Researcher: The target is a pentapeptide repeat-containing protein from Prochlorothrix hollandica: MRFEPVPAEAIRNLSILKAERACVDCNLRNISLKRANFSGVNLEGSNLQTANLAEAVFDNANLSGTNLKYSYLKQISLETSQLVNADLTQANLYEANLKGADLSYATLRSTNLNKANLRDANLTGADLSMTYLRDANLINANLSGVKLCNTVLPDGKVSYEGC

The starting nanobody, numbered sequentially along its chain, is: QVQLQESGGGLVQAGGSLRLSCAASGSTLRLVGMDWDRQAPGKQRELVATIATTGFIIYADSVKGRFTISRDNAKNTVYLQMNSLKPEDTAVYYCNAAYAIRPGRYIGYWGQGTQVTVSS

Structure prediction before any mutation:
Amino acid sequence: MRFEPVPAEAIRNLSILKAERACVDCNLRNISLKRANFSGVNLEGSNLQTANLAEAVFDNANLSGTNLKYSYLKQISLETSQLVNADLTQANLYEANLKGADLSYATLRSTNLNKANLRDANLTGADLSMTYLRDANLINANLSGVKLCNTVLPDGKVSYEGC
Amino acid sequence: QVQLQESGGGLVQAGGSLRLSCAASGSTLRLVGMDWDRQAPGKQRELVATIATTGFIIYADSVKGRFTISRDNAKNTVYLQMNSLKPEDTAVYYCNAAYAIRPGRYIGYWGQGTQVTVSS
Repeated sequence: MRFEPVPAEAIRNLSILKAERACVDCNLRNISLKRANFSGVNLEGSNLQTANLAEAVFDNANLSGTNLKYSYLKQISLETSQLVNADLTQANLYEANLKGADLSYATLRSTNLNKANLRDANLTGADLSMTYLRDANLINANLSGVKLCNTVLPDGKVSYEGC
Repeated sequence: QVQLQESGGGLVQAGGSLRLSCAASGSTLRLVGMDWDRQAPGKQRELVATIATTGFIIYADSVKGRFTISRDNAKNTVYLQMNSLKPEDTAVYYCNAAYAIRPGRYIGYWGQGTQVTVSS
């Protein structure tokens, strides 16, 4: 576990986010919003690298273009959220709810999506290389154009498609 | 032009109290939050406390239980009540005011700072 301090700028932006329900292109690195409810917030383009959003609710949020690399998103709810072009490299989305989320063109390299609910999600053009999807629910997900190189599929088999 | 006027600093003995204030003026933009940072000689600037327009407050761990941030909406003024002061609280204290420039986008302005010195 890292104990790097949250940047003062990120703490200020978090205070504004809680008040305004929007923070576009904001530095929010290392913040903790564990178990918080931010349904419908607009965080487009924001930097959430290494943020802890475990068990938070971000249903219907706009997270398009966000940097979510190395974030802690275990059991997060992102139902019907927008994550277009989001970077989720090495994020932990274990048991996340992504039902109906728009993850088109997202980078999900080395992401933990084991047991995630991706029912009805849009994954068009997403990069799922080295991603873990064991026991994930992909019913009705749009997988057009996805990269599946070294991807652990819901049944536990490894795909080499797109290598 | 946005102006931030800090006041209330000074010299105080350990265990004493000071109240800082910061009045923001000179903008037609909507004020969305204010905060206090501090910087001791030779150290990095650190956040002390922040208050959003809704009243949501965050304190640094080092000041919890001793410092109280508050605001007067009619005067666009934020206050920092500093109780049980310690020599390690010695620093220049800076006020920041954040304004909305359009939906989801903000700009912050800093004051000139006010010196707080806590003698042992």

Modeller: All structures and binding outcomes here are computed predictions, not measurements.

Researcher: Does T50S+Y106R improve predicted binding, or is it a liability?

Modeller: It's a large liability, leaving no reliable pose. The binder's Thr50, in CDR2, only grazes the target. Its Tyr106, in CDR3, packs against target Ile16, Glu20 and Cys23 and hydrogen-bonds to the Ala22 backbone. Arginine may replace that broad ring poorly, though neither substitution is isolated.

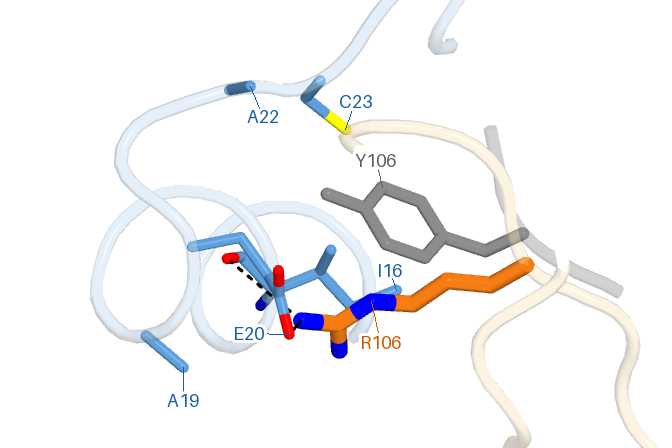
Y106R beside target Ile16, Glu20 and Cys23, with the old side chain gray, the new one orange and target residues blue. In every panel, a dashed line is a polar contact in that particular model; only those that persist from model to model count as bonds in the text.

Researcher: Is binding impaired by V32N+A98M+R105K?

Modeller: Yes, severely, in the prediction, and the pose is uncertain. Asparagine puts a polar group where CDR1's Val32 rests on target Ile16 and Glu20. In CDR3, methionine enlarges Ala98, which skims target Ile16, while lysine keeps Arg105's charge but may not reproduce its packing on target Val24 and salt bridge to Asp25.

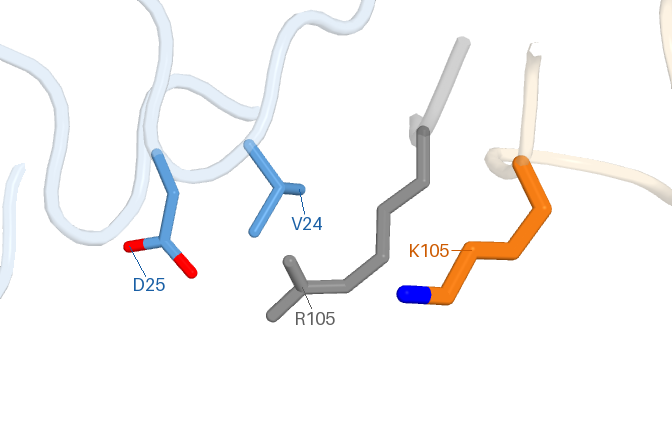
R105K, overlaid on the baseline pose, near target Val24 and Asp25.

Researcher: What happens to binding in the I51N+T54V design?

Modeller: It likely stays put, so the baseline stands. In CDR2, position 51 loses a faint touch on target Ser15, and Val54 packs on target Ala19 as the similarly shaped threonine does. Neighbouring binder residues gain contacts with Ser15 and Ala19, while framework Leu47 loses target Ala8.

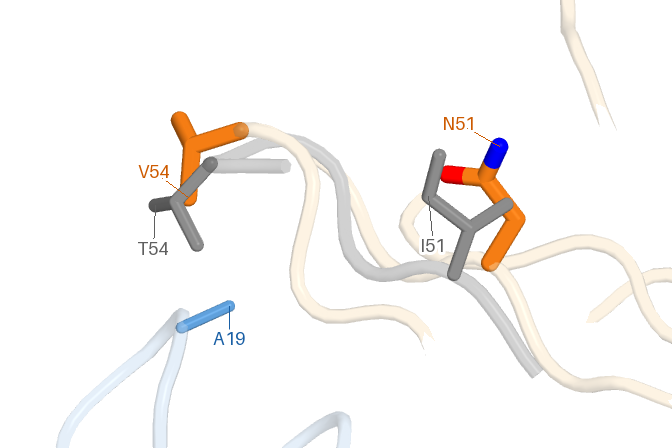
T54V and I51N, with target Ala19.

Researcher: What happens to binding of the target when the binder carries R30N+G104L?

Modeller: It probably deteriorates sharply, as no convincing pose emerges. Neutral asparagine cannot keep the salt bridge from CDR1's Arg30 to target Glu20. Leucine adds greasy bulk at CDR3's Gly104, whose backbone hydrogen-bonds to that of target Val24. Either could be responsible.

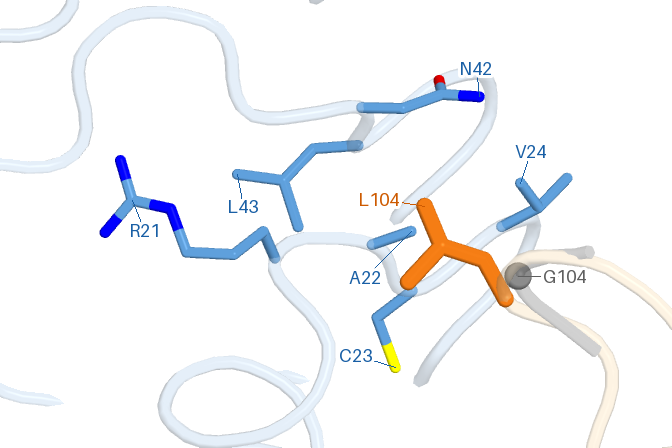
G104L, overlaid on the baseline pose, near target Ala22, Val24 and Asn42.

Researcher: What verdict would you give V32Q+F56M?

Modeller: Very unfavourable; predicted binding falls and the placement is unreliable. Binder Val32 becomes longer and polar beside target Ile16 and Glu20. CDR2's Phe56, which lies against target Ser15 and Lys18, becomes a flexible chain. Disturbing both packing sites may be too much.

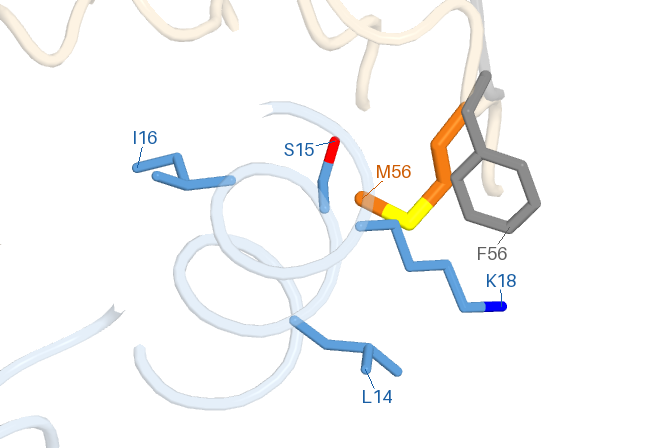
F56M, overlaid on the baseline pose, near target Ser15 and Lys18.

Researcher: Does A98Q+A100S give better affinity than the baseline?

Modeller: Yes, better predicted affinity, and it becomes the baseline. Binder Gln98 packs on target Ile16, which alanine hardly reaches, so the longer side chain plausibly fills a gap. CDR3 position 100 makes no consistent contact either way, though an indirect contribution remains possible.

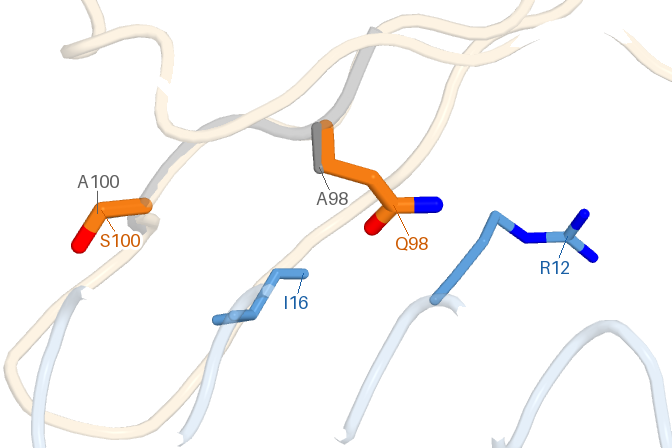
A98Q and A100S, with target Arg12 and Ile16.

Researcher: Is P103R+I107T a help or a liability?

Modeller: Neither; it's predicted to be neutral and isn't kept. In CDR3, position 103 only brushes target Val24 as proline or arginine, and neither residue at 107 engages the target steadily. That may explain the tolerance.

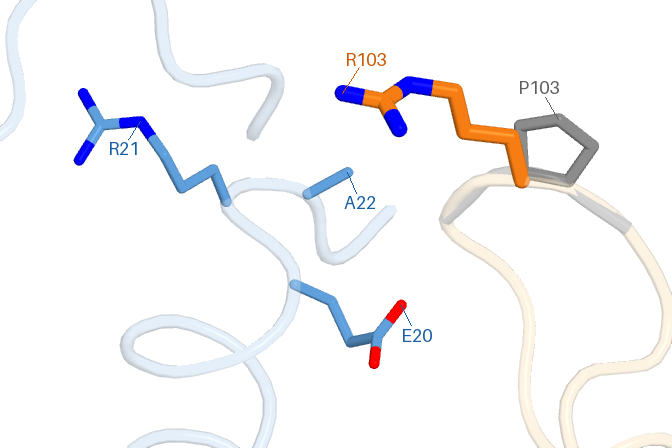
P103R near target Glu20, Arg21 and Ala22.

Researcher: Is binding impaired by D35S+P103R?

Modeller: Not at all; it's predicted to be enhanced, and both substitutions join the baseline. In CDR1, Ser35 keeps Asp35's packing on target Arg12 but gives up its salt bridge, while framework Asp37 still supplies one. Binder Arg103 again just brushes target Val24. Its earlier neutral showing points tentatively to Ser35, but the contacts don't explain the gain.

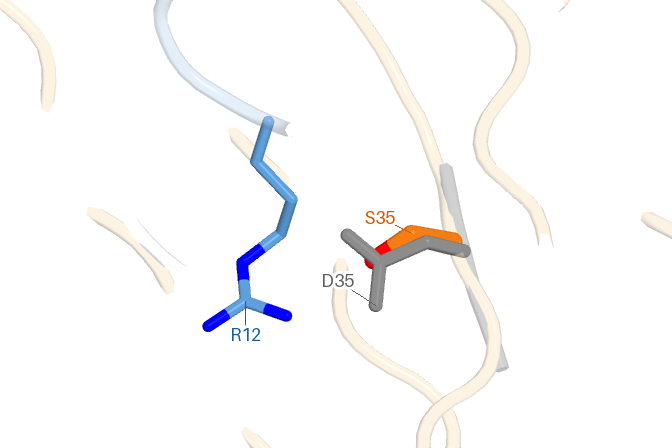
D35S beside target Arg12.

Researcher: What happens to binding in the T50H+I58S design?

Modeller: It likely goes down a long way, so the baseline stays. Binder His50 packs on target Arg12, Ser15 and Ile16, where threonine makes only light contact. But CDR2's Ile58 packs on target Ile11, Leu14 and Ser15, and serine scarcely reaches that patch. Lost hydrophobic packing may outweigh the new contacts, or histidine may crowd the site.

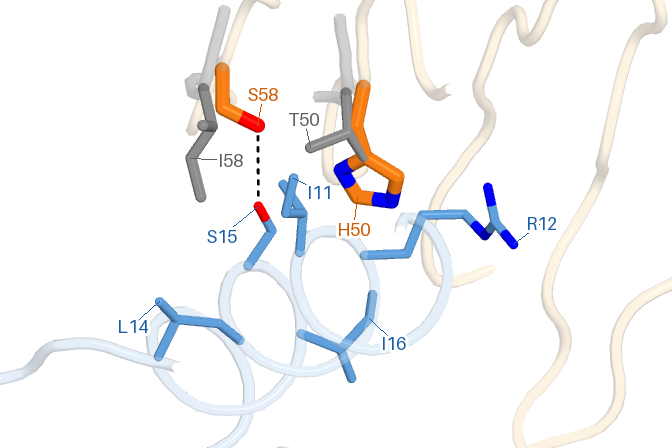
T50H and I58S, with target Ile11, Arg12, Leu14, Ser15 and Ile16.

Researcher: What happens when the binder carries A52Y+F56L+G104R?

Modeller: Binding probably deteriorates greatly, with no dependable pose. Tyrosine may not fit where CDR2's Ala52 skims target Ser15 and Ala19. Leucine removes the binder's ring beside target Ser15 and Lys18, and arginine adds bulk and positive charge at the backbone contact with target Val24. Their effects can't be separated.

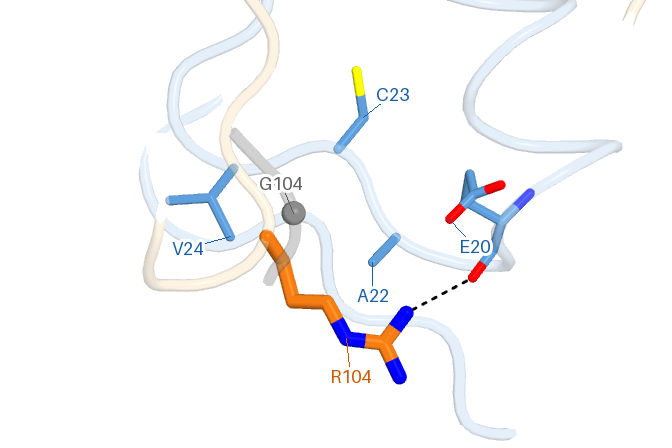
G104R near target Glu20, Ala22, Cys23 and Val24.

Researcher: What verdict would you give F56L+R102G+G104D?

Modeller: Favourable; predicted binding goes up, making this the baseline. Binder Asp104 keeps the backbone bond to target Val24, packs on Ala22 and Val24, and hydrogen-bonds to Asn42. A short polar side chain seems to suit this spot, though the credit is shared. Binder Leu56 packs on target Lys18 but no longer Ser15, and CDR3 position 102 stays without a stable contact.

Elsewhere, binder Asn96 and Gln98 gain packing on target Arg12, Val32 loses target Ile16, and Tyr106 moves its hydrogen bond from target Ala22 to Glu20.

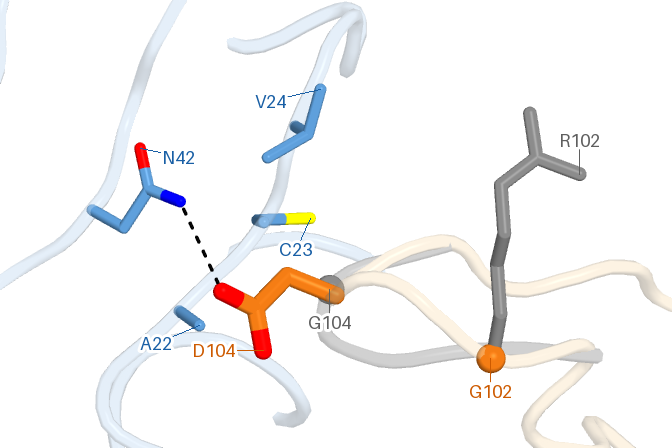
G104D and R102G, with target Ala22, Cys23, Val24 and Asn42.

Researcher: Does V32I+T50S+I58K give better affinity than the baseline?

Modeller: No, far poorer predicted affinity, and the pose is doubtful. Binder Val32 grows against target Glu20, and Thr50 loses a methyl near target Arg12 and Ser15. Lysine puts a charge where binder Ile58 covers target Ile11 and Ser15, a plausible mismatch with that partly hydrophobic surface.

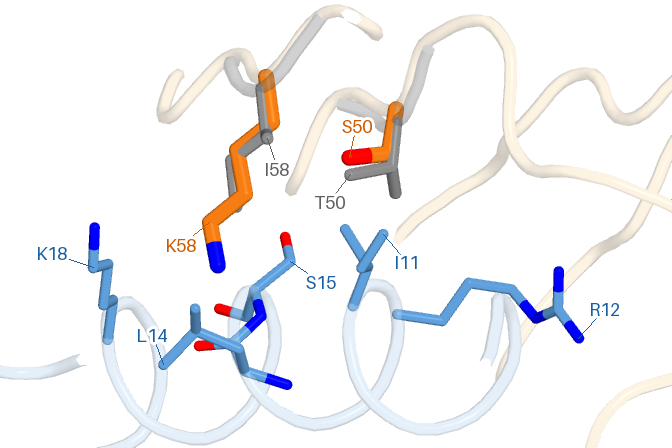
I58K and T50S, overlaid on the baseline pose, near target Ile11, Arg12 and Ser15.

Researcher: Does S35L+Y106R improve binding, or is it a liability?

Modeller: It's a large predicted liability, with no trustworthy pose. Leucine may crowd target Arg12 where binder Ser35 fits. Arginine again removes Tyr106's ring from target Ile16, Glu20 and Cys23. Both designs with Arg106 fare badly, suggesting that a charge opposite to Glu20's doesn't make up for the ring.

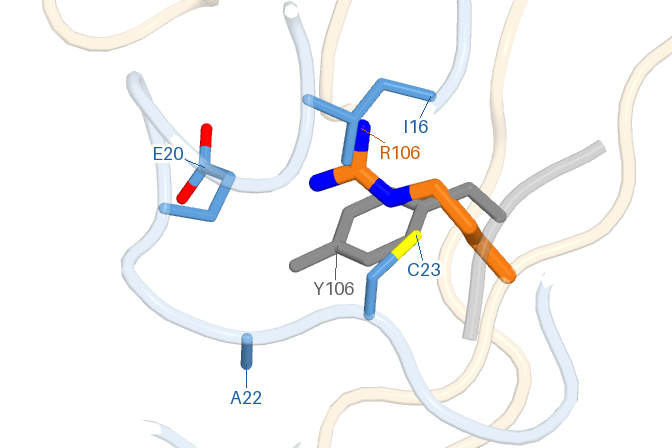
Y106R near target Ile16, Glu20, Ala22 and Cys23.

Researcher: Is binding impaired by T50P+L56T+R105N?

Modeller: Yes, it's predicted to suffer heavily, and the binder has no clear placement. Proline could distort the strand at binder position 50, threonine offers target Lys18 less surface than Leu56, and asparagine lacks Arg105's reach over target Val24 and its charge for Asp25.

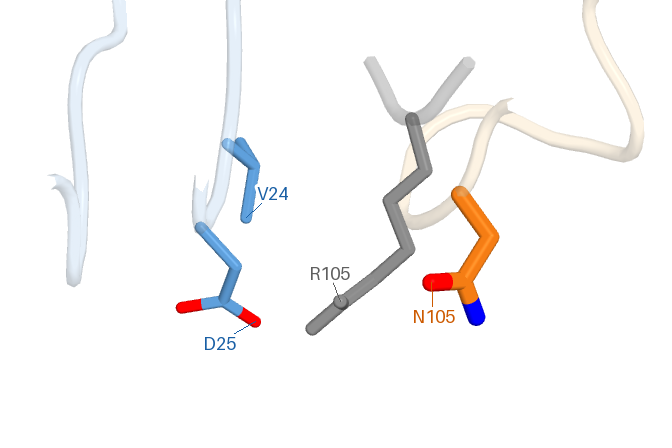
R105N, overlaid on the baseline pose, near target Val24 and Asp25.

Researcher: What happens to binding in the L56K+I58L design?

Modeller: It likely drops steeply, and the design isn't kept. Binder Lys56 still packs on target Lys18, but the like charges probably repel. Binder Leu58 keeps target Ser15 and loses Ile11, so shape may matter there too. Binder Val32 regains target Ile16 and Tyr106's hydrogen bond returns to target Ala22, without rescuing the design.

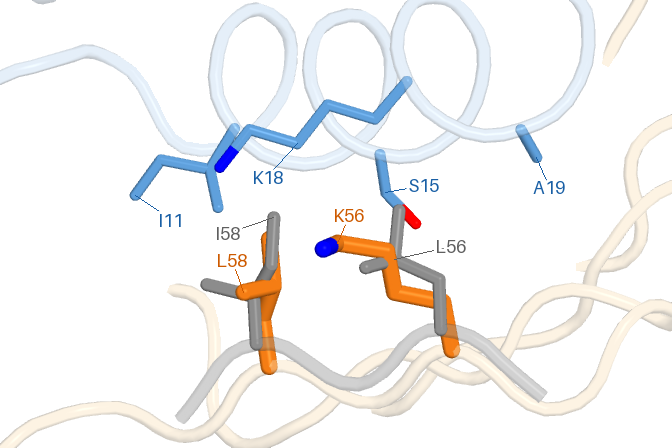
I58L and L56K, with target Ile11, Ser15, Lys18 and Ala19.

Researcher: Which design is best overall?

Modeller: The one carrying D35S+F56L+A98Q+A100S+R102G+P103R+G104D. It has a confidently modelled interface and far better predicted binding than the start: QVQLQESGGGLVQAGGSLRLSCAASGSTLRLVGMSWDRQAPGKQRELVATIATTGLIIYADSVKGRFTISRDNAKNTVYLQMNSLKPEDTAVYYCNAQYSIGRDRYIGYWGQGTQVTVSS

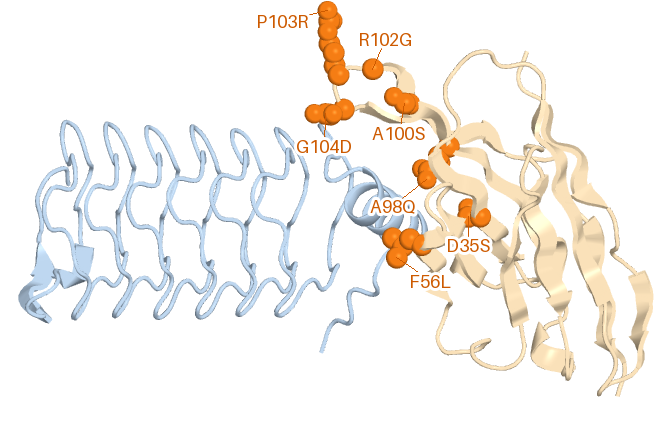
The final complex, with the target pale blue, the binder pale orange and side chains that differ from the start as orange spheres.

Researcher: What does this target want from a binder?

Modeller: The predictions favour covering its helical face and the adjoining loop. Around target Arg12, that means an acid at binder position 37, a small serine at 35, and packing from Asn96, Trp110 and Gln98, which also reaches target Ile16. Hydrophobic binder residues cover the rest: Leu47 on target Ala8 and Ile11, Ile58 on Ile11 and Ser15, and Leu56 on Lys18.

Target Glu20 takes a salt bridge from binder Arg30 and packing from Val32 and the aromatic Tyr106. At the loop, the predictions favour binder Asp104, bonding to target Val24 and Asn42, and Arg105, pairing with target Asp25.

They disfavour designs that put positive charge at binder positions 56, 58, 104 or 106, or replace Val32, Thr50, Ile58 or Arg105. Because the substitutions come in groups, each single-position preference remains an inference.